Interviewer: The target is a histidine kinase from Hyphomicrobiales, possibly just one domain of it.

Target sequence: MIEPDRVEHAPPTSAPDVSKSGELISVPERDLLCALSYVHLACGQSAQSLALLRIAAREHSQDVDLLRILAYTLISEGLGDEALDVLDRLDVLDAQPSSRVPLTLLRSHALRQAGRMTEAREVFQRYVSLRGSAALVNQQ

Starting nanobody, numbered sequentially rather than by an antibody scheme: QLQLVESGGGLVQAGGSLRLSCTASGSISAAGWFRQGPGKEREFVAYISSSGSITYYADSVKGRFTISRDNAKNTLYLQMNSLKSEDTAVYYCAASLSYTSTERVWGKGTRVTVSS

The two are predicted to dock like this:
């Protein structure tokens, strides 16, 4: 966890600067938080991962990779309503065609967790249809 | 077949203002504006939730641009103030078909040129 401070940066971690800058978390600090959240998630510690992801996402709200991990982690914690908000952002922000199938599945799970069962079933049927089409295209 | 048509682009002097509109042929859910400058990749500008209650902006436009929507008219707006030469781009709207879909639809774009 702790690494030697090899960077020329005496990190400008002046602790009180969180109040006035346009950016509360630097890019290196965001990268560290993302790496720690990924380690926690890989170790089955989704609650710890979520805490770190919420901090990072507050400052980098347009980061698609971060938002994908956040949506997955929220669903792992059973927080479907919050996950749906993140998935709505991803509908607009995520330009990767390959994300469409997995994001549709995540939405069906989030809807189920939010108690919206009719919608969850509709979205799951769409996922099945999209997955079937993707499987045909990917078949070698 | 959801269609999005942008309008309101044009030539404007630096420091000026423009208002872009995006009219959809049917109901749209979450939506946003993107732009592509000369020789650059398309980049995010602004996001608005389906109700209009949640917005996000790229850092480069915060405080200068305002996204809004009129759901009765199926129309999305981008108010652009204090325009800079760096804002020169083709502006695109994007929207999803419904709140249960991850399928995104693009408009054809409207050009904004900011001159000194």
């Amino acid at each position: 966890m702790i690494e030697p401070d090899r960077v020329e940066h005496a990190p400008p971690t002046s602790a009180p600067d969180v109040s006035k800058s346009g950016e509360l978390i630097s890019v290196p600090e965001r990268d560290l938080l993302c790496a720690l959240s990924y380690v926690h998630l890989a170790c089955g510690q989704s609650a710890q991962s979520l805490a770190l992801l919420r901090i990072a996402a507050r400052e980098h709200s347009q980061d698609v990779d971060l938002l994908r991990i956040l949506a997955y982690t929220l669903i792992s914690e059973g927080l479907g309503d919050e996950a749906l908000d993140v998935l709505d952002r991803l509908d607009v922000l995520d330009a990767q065609p390959s994300s469409r199938v997995p994001l549709t599945l995540l939405r069906s799970h989030a809807l189920r967790q939010a108690g919206r069962m009719t919608e969850a079933r509709e979205v799951f049927q769409r996922y099945v249809s999209l997955r079937g089409s993707a499987a045909l295209v990917n078949q070698q | 077949q959801l269609q999005l048509v942008e309008s309101g682009g044009g030539l404007v002097q630096a420091g000026g203002s423009l208002r872009l509109s995006c009219t959809a042929s049917g109901s749209i859910s979450a939506a946003g504006w993107f732009r592509q400058g000369p020789g650059k990749e398309r980049e995010f500008v602004a996001y608005i939730s389906s109700s209009g209650s949640i917005t996000y902006y790229a850092d480069s436009v915060k405080g200068r641009f305002t996204i809004s929507r009129d759901n009765a008219k199926n129309t999305l707006y981008l108010q652009m103030n204090s325009l800079k030469s760096e804002d020169t781009a083709v502006y695109y709207c994007a929207a999803s078909l419904s709140y249960t879909s991850t399928e995104r639809v693009w408009g054809k774009g409207t050009r904004v040129t900011v001159s000194s």

However plausible they seem, all structures and binding effects here are computed, not measured.

What happens with binder alanine 30 to methionine plus tyrosine 47 to asparagine?

Designer: The pair is predicted to destabilize the complex greatly. Binder Ala30 originally rests against target Asp88, and binder Tyr47 covers target Asp88, Arg89 and Val92. The mutant has no reliable pose, so neither substitution can be singled out.

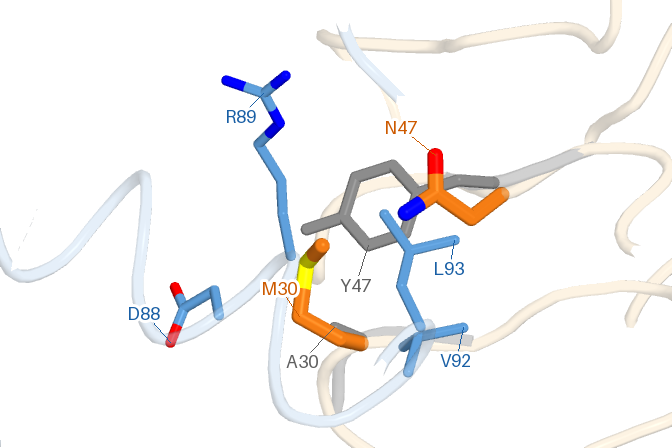
Alanine 30 to methionine and tyrosine 47 to asparagine on the earlier pose, old side chains gray and new orange, with target Asp88, Arg89 and Val92 blue. Dashes in these pictures mark polar contacts in a single prediction; the discussion ignores those that don't recur across predictions.

Interviewer: And tyrosine 47 to valine with tyrosine 99 to leucine?

Designer: The calculation strongly disfavors them, so the start remains the running best. The ring at binder position 47 goes, as does the hydroxyl of binder Tyr99, a residue that hydrogen-bonds to target Glu119. No dependable pose shows what replaces them.

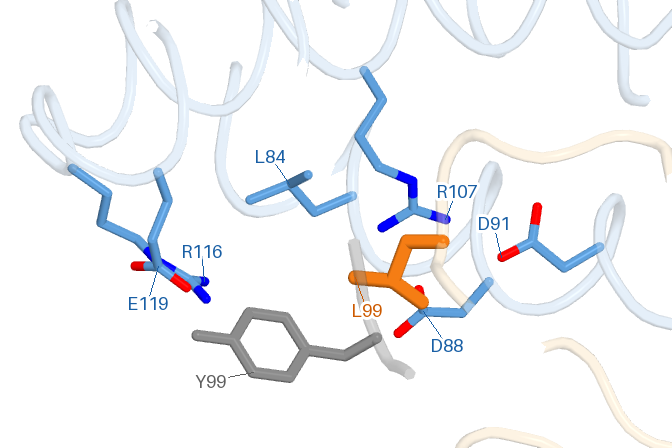
Tyrosine 99 to leucine on the earlier pose, near target Arg107 and Glu119.

Interviewer: What about tyrosine 99 to serine?

Designer: That is expected to enhance affinity, and becomes the running best. Binder Ser99 keeps the backbone hydrogen bond to target Arg107 and bonds to target Arg116 instead of Glu119. The nanobody shifts, bringing its Thr100 against that glutamate, perhaps because the smaller side chain lets the loop settle.

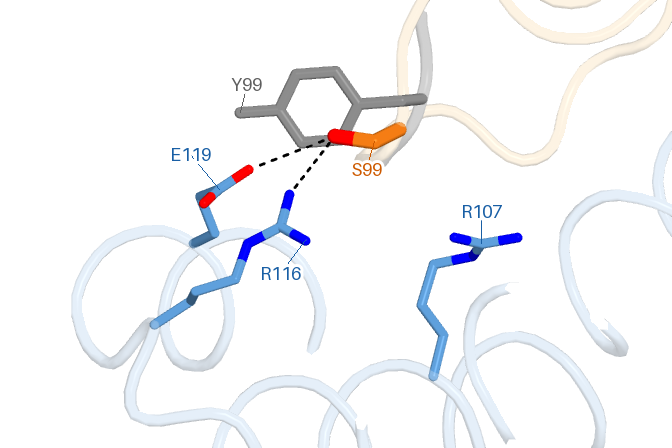
Tyrosine 99 to serine, with target Arg107, Arg116 and Glu119.

Interviewer: How does alanine 30 to arginine fare?

Designer: It is expected to hurt. Where alanine meets only target Asp88, arginine forms salt bridges with Asp88 and Asp91 and touches Val92. But it approaches the positive target Arg107, the pose moves, and binder Ser99 loses both hydrogen bonds. Those costs seem to prevail here.

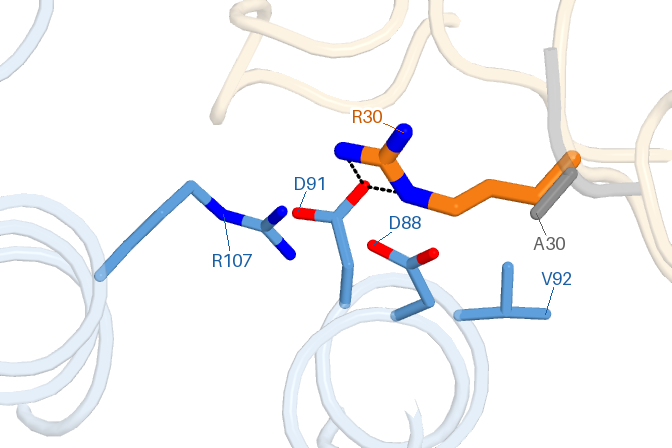
Alanine 30 to arginine, with target Asp88, Asp91 and Arg107.

Interviewer: And serine 96 to isoleucine?

Designer: This is predicted to stabilize the complex, and is kept. The serine has no consistent partner, whereas isoleucine lies against target Asp88 and Asp91. The pose adjusts, and binder Thr102 also meets that Asp91. The larger side chain probably fills unused space.

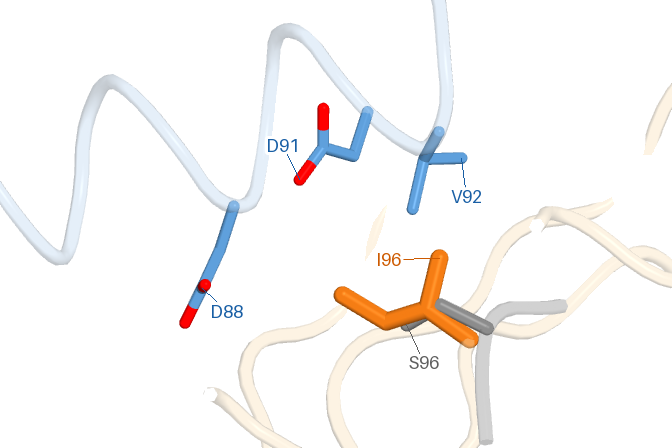
Serine 96 to isoleucine, with target Asp88, Asp91 and Val92.

Interviewer: What of glycine 32 to tyrosine with tyrosine 47 to tryptophan?

Designer: They are expected to reduce affinity sharply. Binder Gly32 just grazes target Val92, which binder Tyr47 already covers. Enlarging both may crowd that helix, although the mutant cannot be placed well enough to tell.

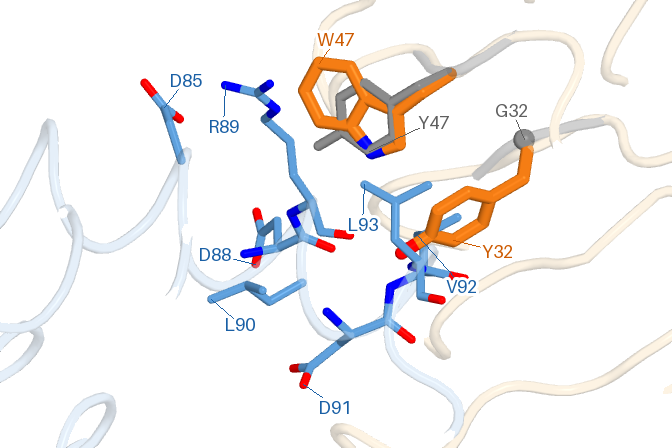
Glycine 32 to tyrosine and tyrosine 47 to tryptophan on the earlier pose, near target Asp88, Arg89 and Val92.

Interviewer: Suppose tyrosine 47 to valine comes with glutamate 103 to aspartate?

Designer: That mutant is heavily disfavored by the calculation, and its pose is uncertain. Binder Glu103 only brushes target Arg100, so losing the broad contact of binder Tyr47 is the likelier cause, though that substitution is not isolated.

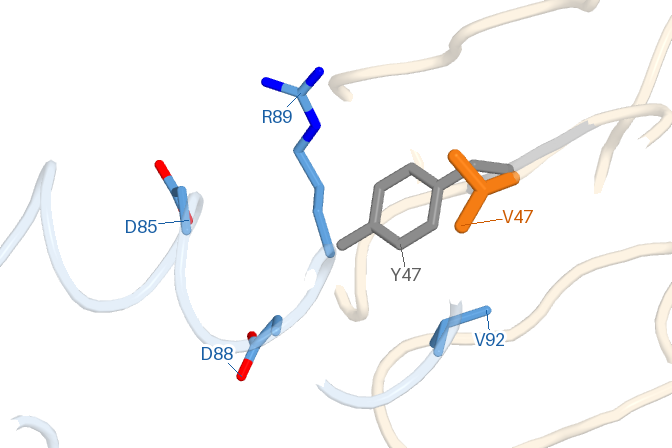
Tyrosine 47 to valine on the earlier pose, near target Asp88, Arg89 and Val92.

Interviewer: What does arginine 104 to glutamine do?

Designer: It is predicted to destabilize the complex. Binder Arg104 hydrogen-bonds to the backbone of target Val92 and leans on Val92 and Ala95. Glutamine bonds to the target backbone at Asp91 and Val92 but loses the packing, suggesting that arginine's long chain matters.

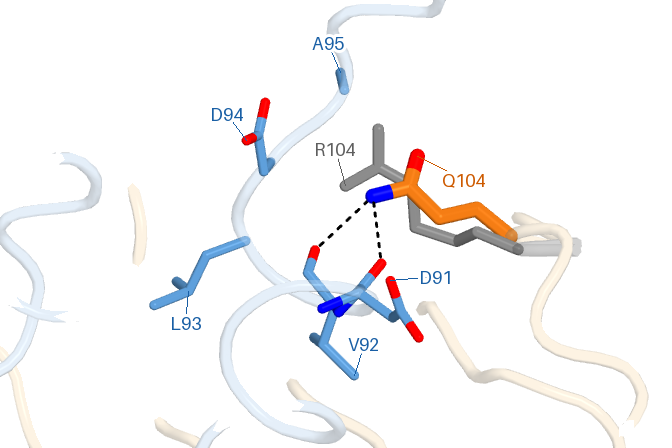
Arginine 104 to glutamine, with target Asp91, Val92 and Ala95.

Interviewer: And threonine 100 to arginine plus arginine 104 to histidine?

Designer: Together they are expected to hurt badly. In the running best, binder Thr100 sits against target Glu119 and Val123, and binder Arg104 holds target Val92. Both patches may suffer, but there is no trustworthy pose to confirm it.

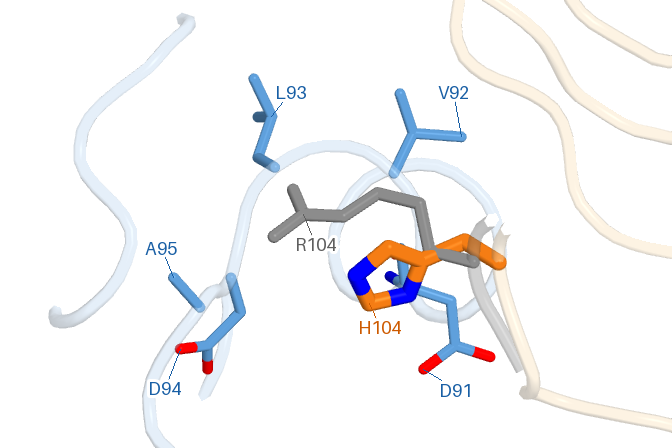
Arginine 104 to histidine on the earlier pose, near target Val92 and Ala95.

Interviewer: How about alanine 30 to valine?

Designer: It is predicted to destabilize the complex severely, leaving no credible pose. Binder Ala30 sits against target Asp88, and a side chain that branches so near the backbone may not fit there.

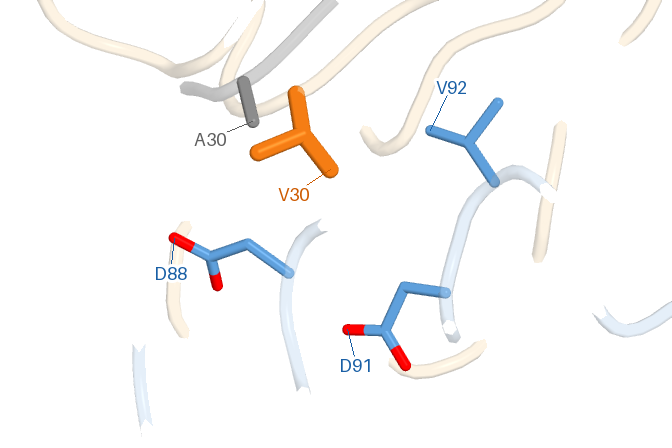
Alanine 30 to valine, with target Asp88, Asp91 and Val92.

Interviewer: And threonine 102 to isoleucine?

Designer: The calculation disfavors it. Binder Thr102 hydrogen-bonds to target Asp91, while isoleucine, lacking a hydroxyl, leaves that residue and rests on target Thr104, Arg107 and Arg126. Binder Ser99 also loses both hydrogen bonds, and the new packing apparently cannot compensate.

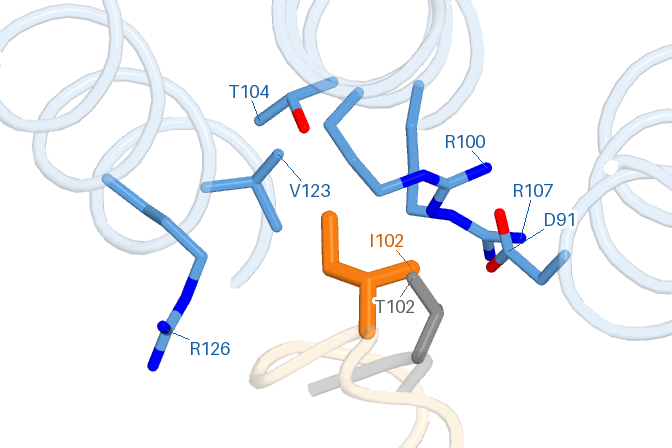
Threonine 102 to isoleucine, with target Asp91, Thr104, Arg107 and Arg126.

Interviewer: What happens with alanine 30 to arginine alongside serine 49 to asparagine?

Designer: The pair is expected to help, and both join the running best. Binder Arg30 again bridges target Asp88 and Asp91 near Arg107, and binder Ser99 again loses its two bonds. This time, binder Thr100 gains hydrogen bonds to target Glu122 and Arg126. Neither residue at binder position 49 touches the target consistently, so the reversal could reflect an indirect effect of Asn49, or the Ile96 now in the binder.

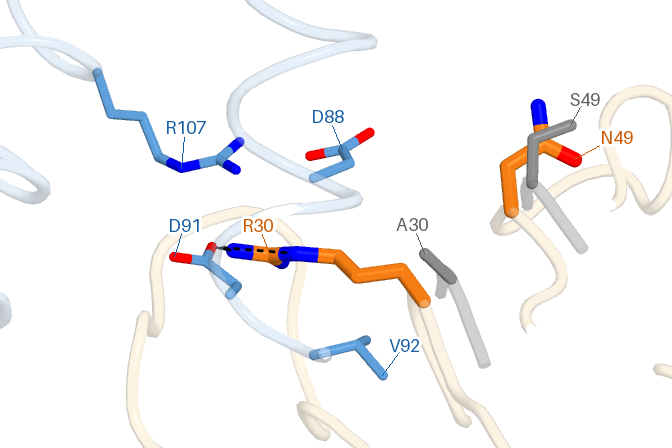
Alanine 30 to arginine and serine 49 to asparagine, with target Asp88, Asp91 and Arg107.

Interviewer: And threonine 100 to proline with serine 101 to glycine?

Designer: They are expected to reduce affinity. Proline gives up threonine's contacts with target Glu119, Glu122, Val123 and Arg126, while binder position 101 stays marginal. Binder Ser99 and Thr102 lose contacts too, so either substitution may be reshaping the loop.

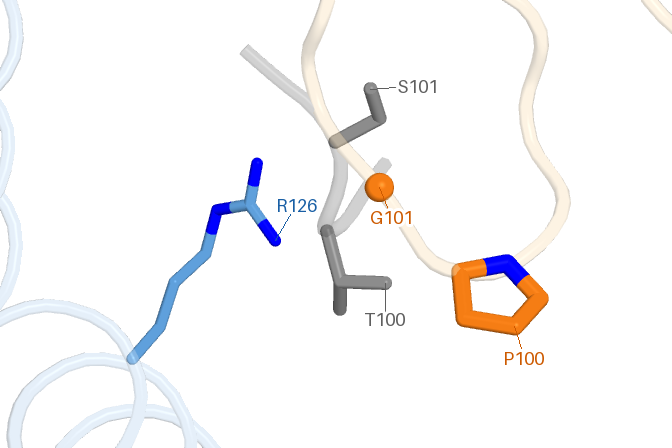
Threonine 100 to proline and serine 101 to glycine near target Arg126, with the old binder laid onto the new pose.

Interviewer: What about threonine 100 to alanine?

Designer: That is disfavored by the calculation. Alanine cannot keep the side-chain hydrogen bond to target Glu122, and only skims that residue, Val123 and Arg126. Threonine seems to supply both the polarity and the bulk this helix needs.

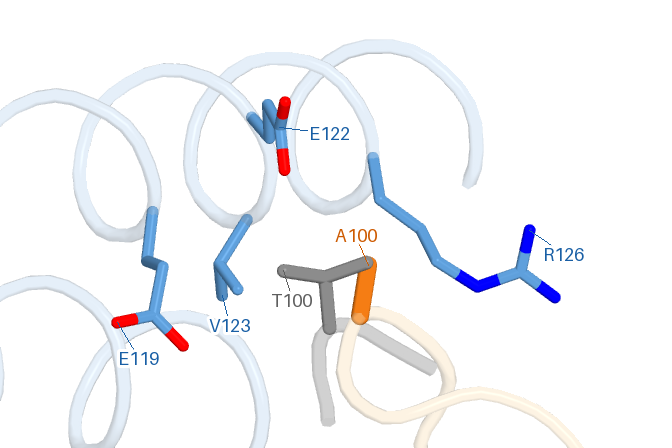
Threonine 100 to alanine, with target Glu119, Glu122, Val123 and Arg126.

Interviewer: How does arginine 30 to tryptophan fare?

Designer: It is expected to hurt greatly, and the nanobody has no convincing placement. Tryptophan cannot form arginine's salt bridges with target Asp88 and Asp91, and its rigid ring may be hard to accommodate where a flexible chain fits.

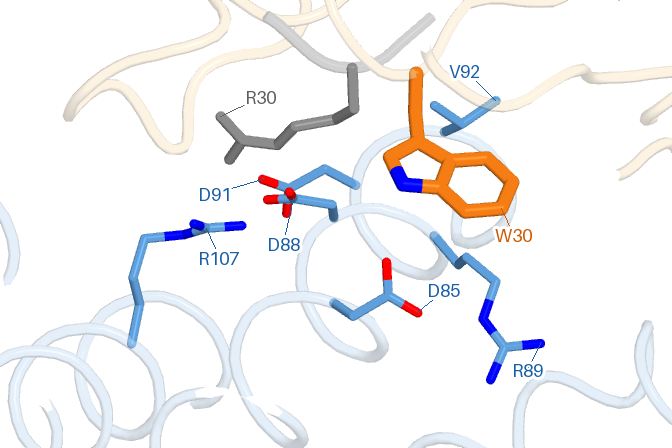
Arginine 30 to tryptophan, with target Asp88, Asp91 and Val92.

Interviewer: And serine 99 to phenylalanine?

Designer: This is predicted to destabilize the complex. Binder Ser99 now hydrogen-bonds to target Glu119, whereas phenylalanine merely lies against it. Binder Thr100 loses touch with that glutamate, and binder Thr102 loses its backbone bond to target Arg100, so the ring probably disturbs its neighbors.

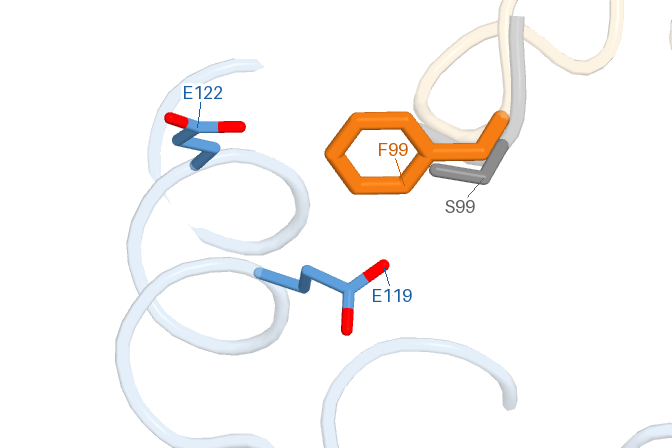
Serine 99 to phenylalanine, with target Glu119 and Glu122.

Interviewer: What does threonine 102 to arginine do?

Designer: It is expected to reduce affinity. Arginine gains a salt bridge with target Asp91 and contacts target Leu103 and Thr104. However, the pose shifts and threonine's hydrogen bonds to target Arg100 and Thr104 disappear, apparently a poor trade.

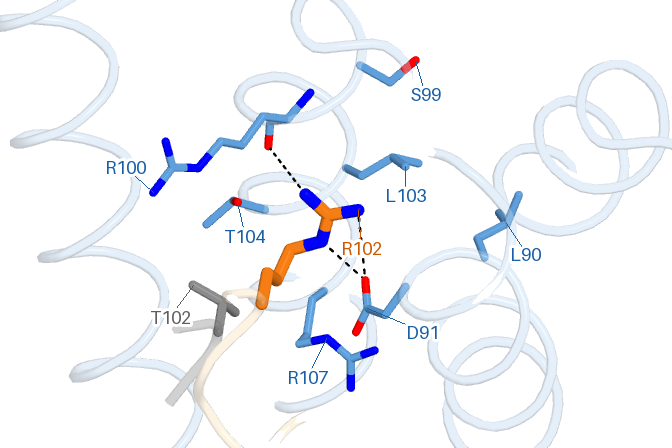
Threonine 102 to arginine, with target Asp91, Arg100, Leu103 and Thr104.

Interviewer: And serine 29 to glycine with serine 99 to valine?

Designer: The calculation strongly disfavors them. Binder position 29 has no lasting contact either way. Binder Val99 exchanges serine's bond to target Glu119 for a backbone bond to target Arg107, and binder Thr102 loses its bond to target Thr104. These changes do not fully explain so large an effect, or separate the substitutions.

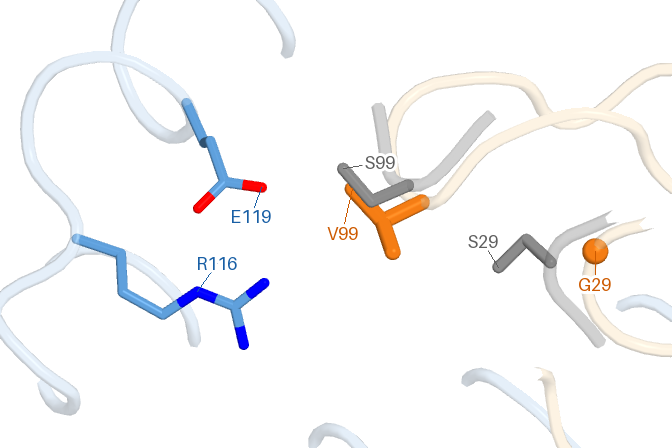
Serine 29 to glycine and serine 99 to valine, with target Arg116 and Glu119.

Interviewer: Which design is best overall?

Designer: The one carrying binder Arg30, Asn49, Ile96 and Ser99, which the calculation favors far above the start, with a confidently predicted interface.

Its sequence: QLQLVESGGGLVQAGGSLRLSCTASGSISRAGWFRQGPGKEREFVAYINSSGSITYYADSVKGRFTISRDNAKNTLYLQMNSLKSEDTAVYYCAAILSSTSTERVWGKGTRVTVSS

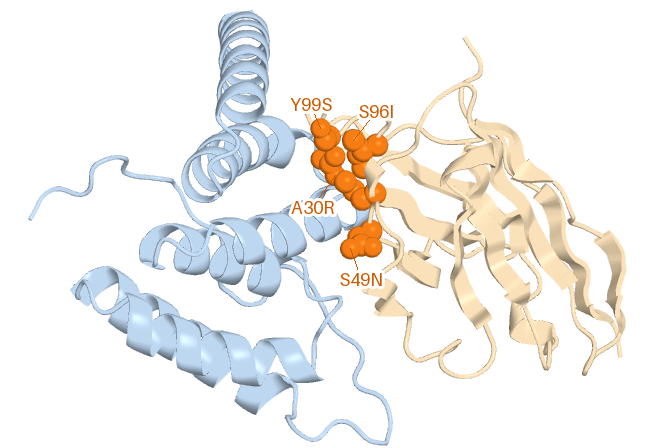
The whole final complex, target pale blue and binder pale orange, with side chains that differ from the start as orange spheres.

Interviewer: What does this target want from a binder?

Designer: The predictions favor covering the target helix from Asp85 to Leu93 with binder aromatics Phe34, Phe44, Tyr47 and Tyr56, supported by Ile54 and Ile96. Binder Arg104 adds a long side chain against target Val92. Binder Arg30 pairs with target Asp88 and Asp91, though it is favored only in the mutant that also carries Asn49 and Ile96.

Along the binder loop at positions 99 to 102, they favor small hydroxyl side chains: Ser99 for target Glu119, Thr100 for target Glu122 and Val123, and Thr102 for target Thr104.

They argue against aromatic rings at binder position 99, valine or tryptophan at 30, and trading the loop's hydrogen bonds for bulk or charge. Binder Tyr47 is best left alone too, since every mutant replacing it is strongly disfavored, although each also carries a second substitution.